The starting design was a 63-residue helical minibinder against a VapC family toxin, from a type II toxin-antitoxin system of Treponema sp.

Target: MIILDTHTLLWFLTDSHKLPEDLKKYISQEKNVSISIVSLWEIAIKKNLGKLKIDYTISQLEKLCYEKAVSILPVIPKDLYILETLERIHNDPFDRIIVCQSISNSATIISKDSTIPRYPVSVKWE

Starting design: HDKLPDEAVWILEEFIKNSKNPEYKRRAEELIEKVKEMGGLIALMAAMAFVAAYDDDDSEWNQ

Predicted complex (target, then binder):
């Protein structure tokens, strides 16, 4: 199982050059690709405030996820139990939830972020 | 022992340390007092929504 972070999701769905071609191929070959619902929540907040300028509604992003076989994971109590004890390494609360879900699902995170690898999780970016 | 309000407070305290905007810092301080009285999940969601709304711009979002 792999989990995309919010930036990787947007770059994958839009076929952005910011997502390396080897990584696009890797994600496309994986049978179990997911995101967290908190990524869509972050996008919605930032879009509504004009901080993120994309030509997609949340409904359109959800449809793209289904078309590309990307599952959307809910936050469940098990994830929150992990959050209660997660070492306080950095201040991005959306990434912290994604880290919790990676731990609870034994998933690899696809992320360019330099701080996520400091958690006890598997991270891939090349 | 609901630790989720502690997580919400920590998120807001980290925002205060890193923000360059005095008005956003003041609003974060006000929210800290409110989240101490909220249910744990609600406190966490309020802190997360605040940070997304009021963080300094991330240049990767606009490139």
């Amino acid at each position: 199982m792999i989990i995309l972070d919010t930036h990787t999701l947007l770059w994958f769905l839009t076929d952005s050059h910011k997502l390396p071609e080897d990584l696009k191929k890797y994600i496309s070959q994986e049978k179990n690709v997911s995101i967290s619902i908190v990524s869509l929540w972050e996008i919605a907040i930032k879009k509504n405030l004009g901080k993120l300028k994309i030509d997609y509604t949340i409904s359109q992003l959800e449809k793209l996820c289904y078309e590309k076989a990307v599952s959307i994971l809910p936050v469940i109590p098990k994830d929150l139990y992990i959050l209660e004890t997660l070492e306080r390494i950095h201040n991005d609360p959306f990434d912290r939830i994604i880290v919790c879900q990676s731990i609870s699902n034994s998933a690899t995170i696809i992320s360019k972020d330099s701080t996520i690898p400091r958690y006890p999780v598997s991270v891939k970016w090349e | 022992h609901d630790k989720l309000p502690d997580e919400a407070v920590w998120i807001l305290e980290e925002f205060i340390k890193n923000s360059k905007n005095p008005e956003y810092k003041r609003r974060a301080e006000e929210l800290i007092e409110k989240v101490k009285e909220m249910g744990g999940l609600i406190a966490l969601m309020a802190a997360m929504a605040f940070v997304a709304a009021y963080d300094d711009d991330d240049s990767e979002w606009n490139q």

On the binder's first helix, E7 formed salt bridges with target R88 and R96, while W10 lay against R88, H90, N91 and R96. On its third helix, M48 met a hydrophobic target patch of W41, P93, F94 and I97. In the binder's tail, D55 paired with target K46, and W61 nestled among T6, H7, L10, E42, K46 and L52. All structures and changes in binding here were computed, not measured.

## Trial 1

L4->F + N18->T + A53->L + E60->Y changed the binder's lightly engaged residues: L4 grazed target L80, L83 and E84, N18 grazed N91, and E60 grazed H7 and K18. A53 made a backbone hydrogen bond to target K51. Against the starting design, the predicted advantage went heavily to the original.

F4 now packed on target L80, L53 on L49, and Y60 on H7, with a hydrogen bond as well. These added contacts did not explain the loss, and no single substitution could be blamed.

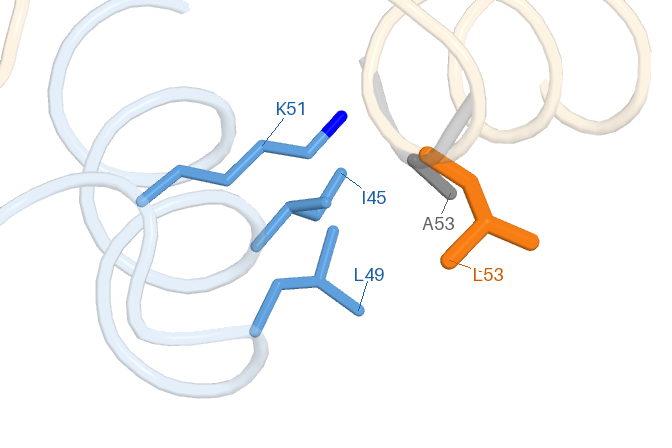
A53->L beside target I45, L49 and K51, with the old side chain gray, the new one orange and target residues blue. Only one of the repeated predictions is pictured each time, with dashes for its possible hydrogen bonds; the text goes by what most predictions agree on, which may be fewer bonds.

## Trial 2

A53->D alone replaced the alanine whose backbone bonded to target K51. The variant lost a great deal of predicted affinity.

D53 kept that bond and pressed on target L49, while binder D55 lost its own backbone bond to K51. Since leucine had also reached L49, the likeliest reading was that this end of the third helix had little room for anything larger than alanine.

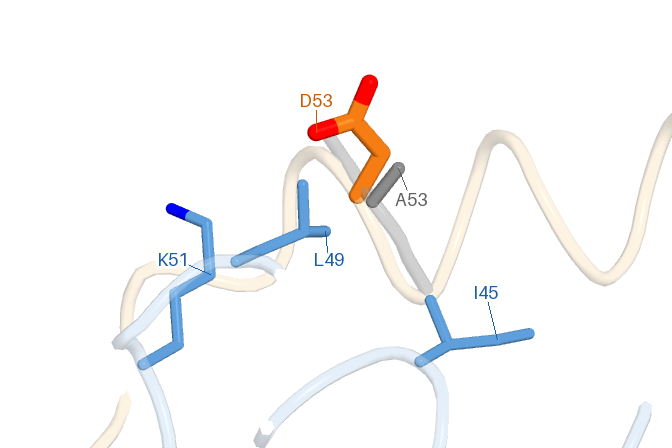
A53->D near target I45, L49 and K51.

## Trial 3

R27->M altered a residue in the binder's second helix with no steady target contact. It left predicted affinity essentially unchanged. The methionine made no contact either, so the lost charge probably mattered little to the target.

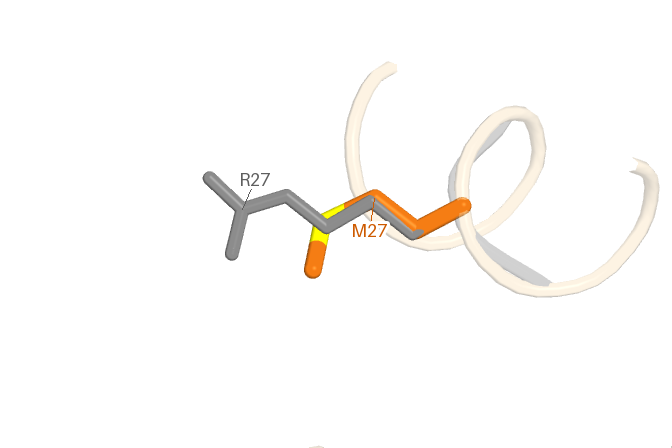
R27->M, with no target residue close enough to draw.

## Trial 4

V9->I enlarged a first-helix residue that did not engage the target. Predicted binding moved in neither direction. I9 also stayed clear of the interface, and the binder apparently accommodated the extra carbon.

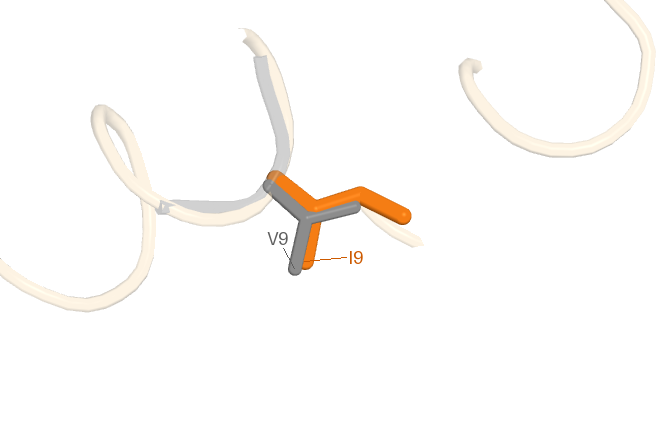
V9->I, with no target residue in drawing range.

## Trial 5

K3->H + L4->N + L44->V changed neighboring parts of the interface. Binder K3 had rested on target E84, L44 on L83, and L4 lightly on L80, L83 and E84. The predicted comparison strongly favored the working design, still the starting sequence.

The variant could not be placed reliably on the target. Making one leucine polar and shortening the other may have removed hydrophobic cover around target L83, though the substitutions were not separated.

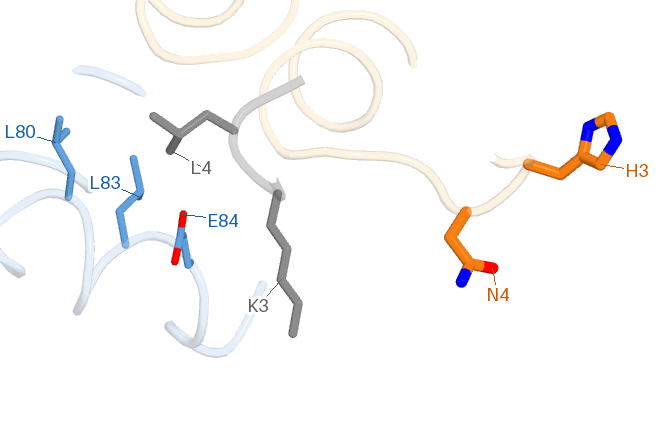
L4->N and K3->H laid onto the earlier pose, near target L80, L83 and E84.

## Trial 6

In H1->Q + V9->I + E14->G + R27->M, only binder E14 had a steady contact, against target N91. The variant gained predicted affinity and became the working design.

G14 only brushed N91, but binder W10 gained a backbone hydrogen bond to it, I11 packed on it, and D6 made a backbone bond to R88. Removing the glutamate may have let the helix settle closer to this target loop. V9->I and R27->M had each been neutral alone, which pointed toward E14->G or H1->Q without proving either.

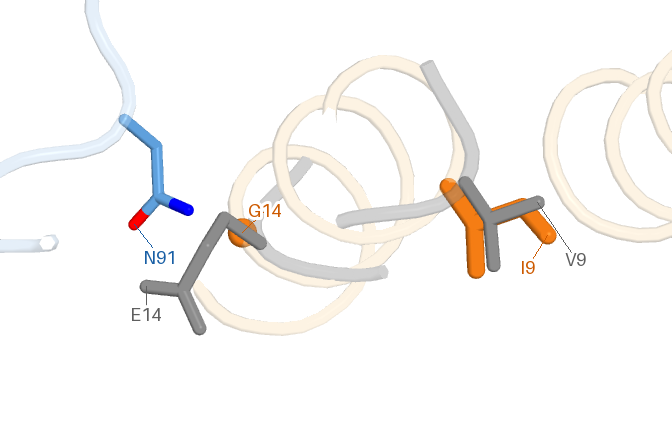
E14->G and V9->I, with target N91.

## Trial 7

S59->A removed a hydroxyl from a tail residue with no steady target contact. It raised predicted affinity and was carried forward.

A59 made no contact itself, but binder D57 gained salt bridges to target K46 and K51, while also approaching the like-charged E42. The effect was probably indirect, with alanine favoring a tail shape that presented D57 to the lysines.

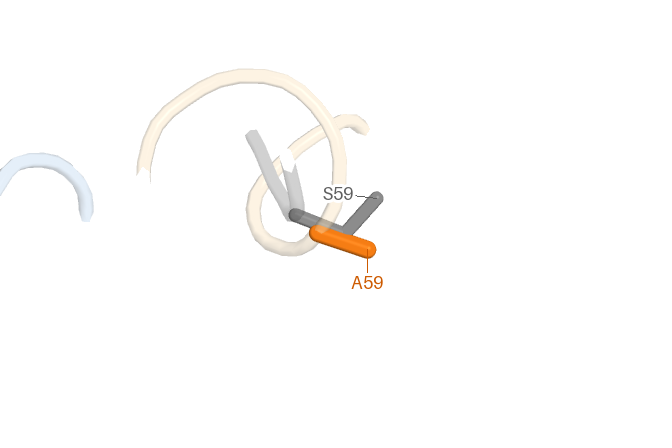
S59->A, with no target residue near enough to show.

## Trial 8

E29->R reversed a charge on the second helix, away from the interface. Predicted binding went neither up nor down, and the working design stood. R29 found no target partner, which likely explained the indifference.

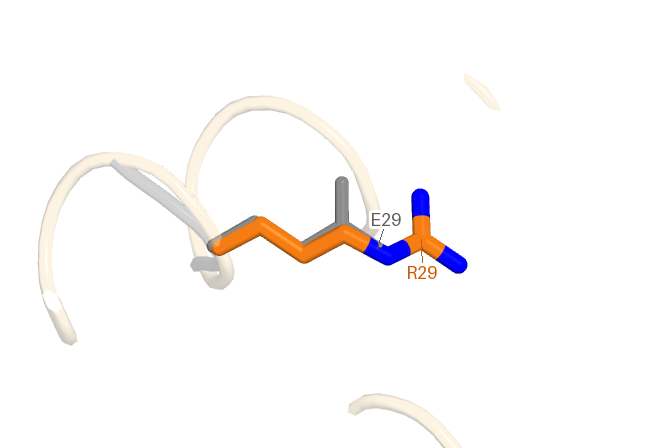
E29->R, with no target residue close enough to draw.

## Trial 9

K3->Y + L4->F + E7->L + W10->Y remodeled the first helix. Binder K3 and L4 had rested on target E84, E7 had touched L83 and paired with R88 and R96, and W10 had covered R88, H90, N91 and R96. The working design held a large predicted advantage.

No dependable bound arrangement emerged. Leucine cannot form salt bridges, so losing E7 was a plausible cause, although the other substitutions could have contributed.

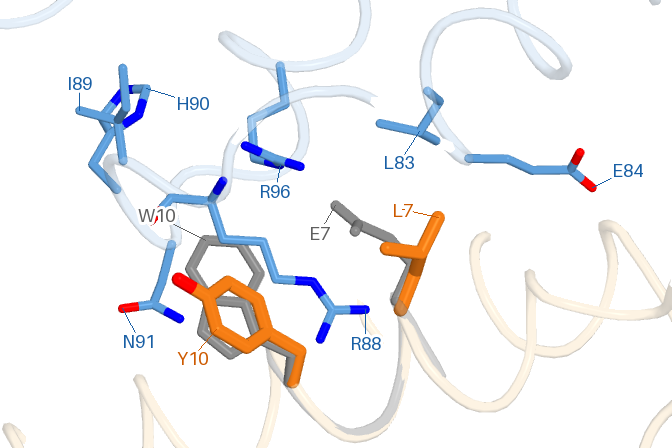
W10->Y and E7->L laid onto the earlier pose, near target L83, R88, H90, N91 and R96.

## Trial 10

D6->S + I11->M + D58->E + E60->Q spanned both ends of the binder. D6 and E60 had made backbone hydrogen bonds to target R88 and H7, respectively, while I11 lay on P93 and D58 on K51. The variant lost much of its predicted affinity.

Those contacts all survived. S6 added a hydrogen bond to R88, and M11 spread onto N91, D92 and R96. Crowding by methionine, or the removal of two negative charges, might have been responsible, but the contacts did not settle it.

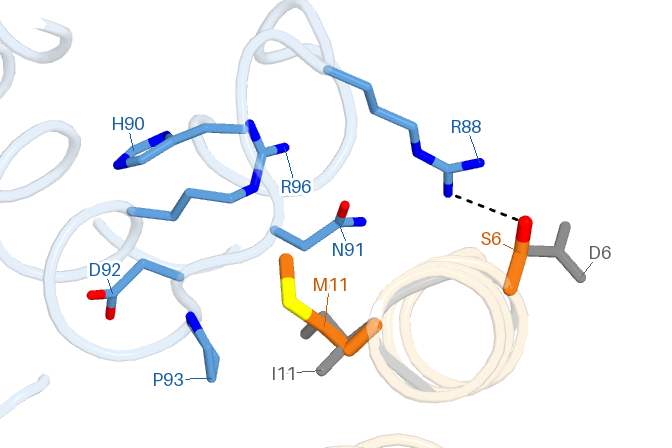
I11->M and D6->S near target R88, N91, D92, P93 and R96.

## Trial 11

D2->H + L4->I + E7->M + W10->T replaced binder D2 and L4, both beside target E84, along with E7's salt bridges and W10's broad contact with the R88 to N91 loop. The change lowered predicted affinity sharply.

The binder's placement was again too uncertain to read contacts from. As in trial 9, position 7 had lost its charge, and threonine could hardly have covered the surface that tryptophan did. Either loss could have mattered.

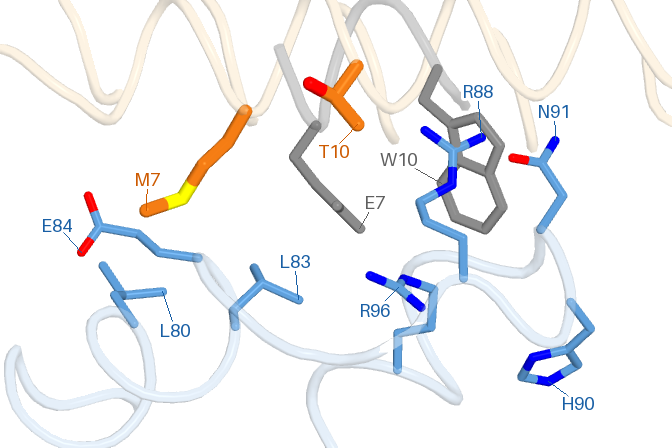
W10->T and E7->M near target L83, R88, H90, N91 and R96.

## Trial 12

Q1->I changed the binder's first residue, which only skimmed target E84. Predicted binding showed no clear shift, and the substitution was not kept.

I1 packed on target Y81, and binder residues 1 to 3 formed backbone hydrogen bonds with E84. Contacts at a mobile chain end may be worth little, since ordering it has a cost.

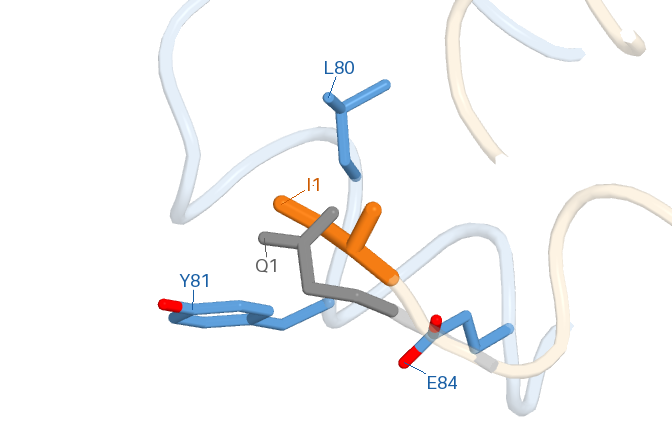
Q1->I near target L80, Y81 and E84.

## Trial 13

D57->I + D58->E + E60->K + N62->D reworked the tail. Binder D57 had paired with target K46 and K51, D58 had leaned on K51, E60 had a backbone bond to H7, and N62 had hydrogen-bonded to the backbone of K51 and K53. The prediction favored the working design.

I57 lost steady contact, E58 only grazed K51, and K60 kept the H7 bond. D62 traded asparagine's contacts for a backbone bond to K18. Together these changes probably loosened the tail's hold on the lysine-rich stretch.

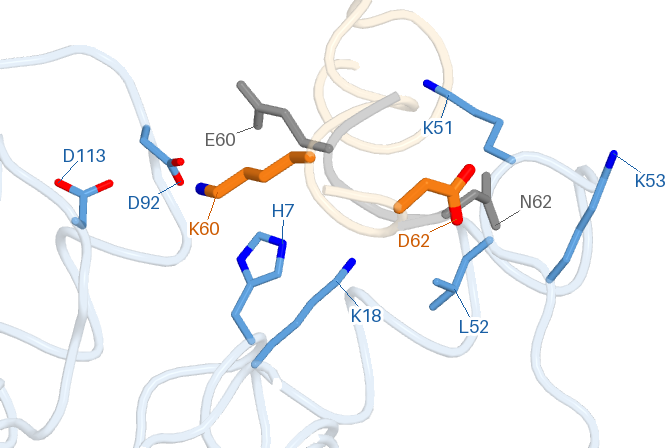
N62->D and E60->K near target H7, K18, K51 and K53.

## Trial 14

Q1->N + W10->Y + D58->E changed the binder's light touch on target E84, its tryptophan on the R88 to N91 loop, and an aspartate resting on K51. The variant kept about the same predicted affinity and was not adopted.

Y10 covered the same residues as tryptophan and hydrogen-bonded to the backbone of H90. E58 added a salt bridge to K53, while N1 drifted free and binder D6 lost its bond to R88. Tyrosine and glutamate thus seemed tolerable, making them less likely culprits in trials 9, 10 and 13.

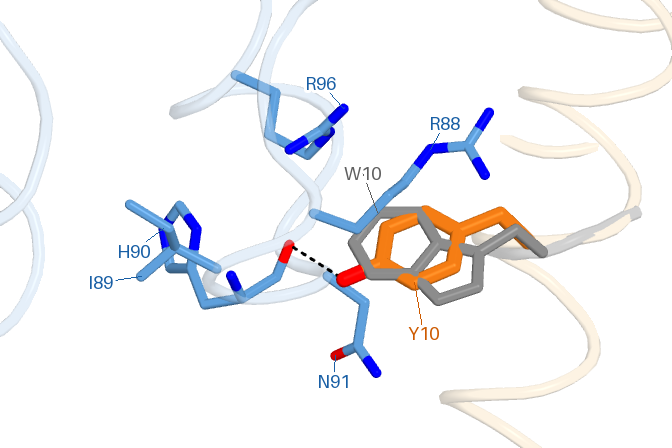
W10->Y against target R88, H90, N91 and R96.

## Trial 15

K3->P + P5->I + P22->E replaced binder K3, which lay on target E84, and two prolines without steady contacts. The change raised predicted affinity, giving a new working design.

P3 still lay on E84, and I5 and E22 stayed off the target, so contacts did not explain the gain. Proline suits the very start of a helix, and these changes may together have steadied the binder's fold.

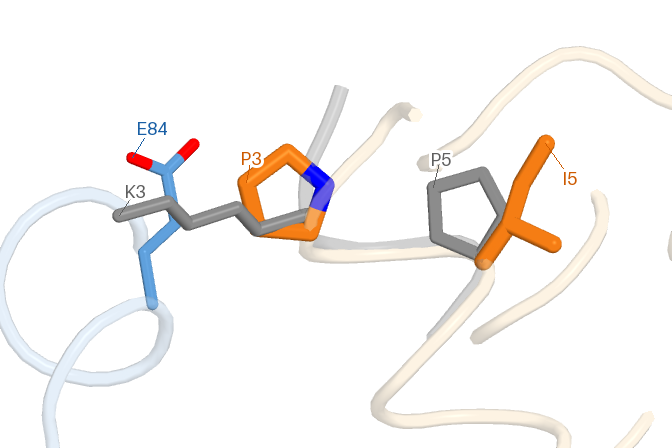
K3->P and P5->I, with target E84.

## Trial 16

E29->R, still at a position without target contact, was applied to the updated working design. Predicted binding again held level, and the substitution was dropped. The arginine remained off the interface, presumably too distant to matter.

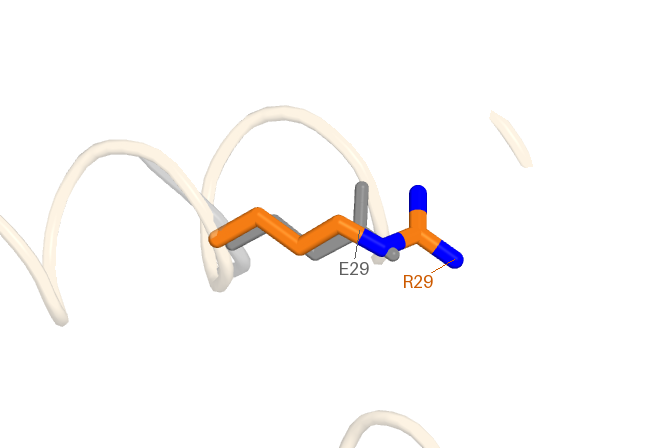
E29->R, with no target residue in drawing range.

## Trial 17

D55->L replaced the binder aspartate that formed salt bridges with target K46 and K51 and a backbone bond to K51. The predicted advantage stayed with the working design.

L55 retained the backbone bond but lost both salt bridges, suggesting that the negative charge itself was what suited this spot.

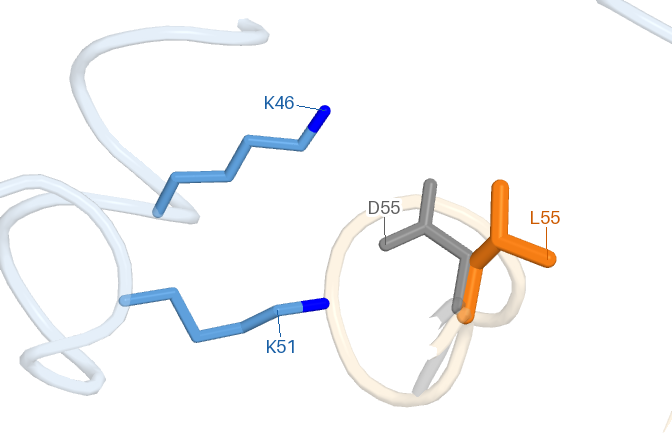
D55->L beside target K46 and K51.

## The final design and what the target wants

The best design came from trial 15 and was predicted to bind far better than the start, with a confidently modelled interface. It carried H1->Q + K3->P + P5->I + V9->I + E14->G + P22->E + R27->M + S59->A.

Final design: QDPLIDEAIWILEGFIKNSKNEEYKRMAEELIEKVKEMGGLIALMAAMAFVAAYDDDDAEWNQ

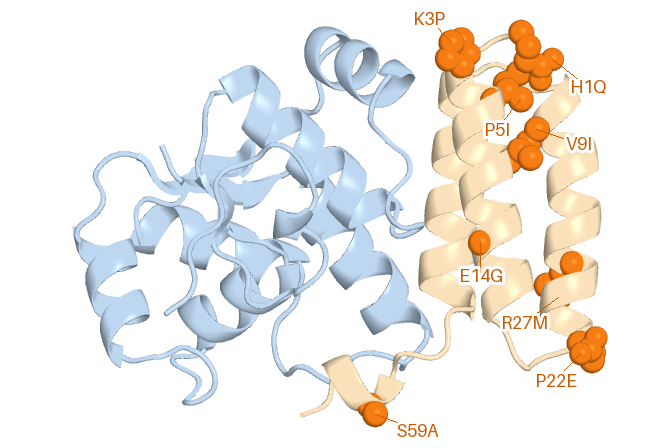
The final complex, with the target pale blue, the binder pale orange and side chains that differ from the start as orange spheres.

The predictions favored acidic binder residues facing the target's basic ones: D55 and D57 at K46 and K51, and E7 at R88 and R96. Only D55 was tested alone. Binder position 10 suited a large aromatic ring against the R88 to N91 loop, and position 53 favored a small side chain beside target L49. Alanine beat serine at 59, apparently by shaping the tail.

Binder L4, I11 and L44 supplied hydrophobic packing around target L83, E84 and P93, and every variant that changed them fared far worse in the predictions, though always alongside other substitutions. M45, M48, V51 and A52 covered the target's hydrophobic patch, and W61 anchored the tail, but none was varied. The predictions argued against removing the paired acids, enlarging A53, or assuming that more contacts meant tighter binding.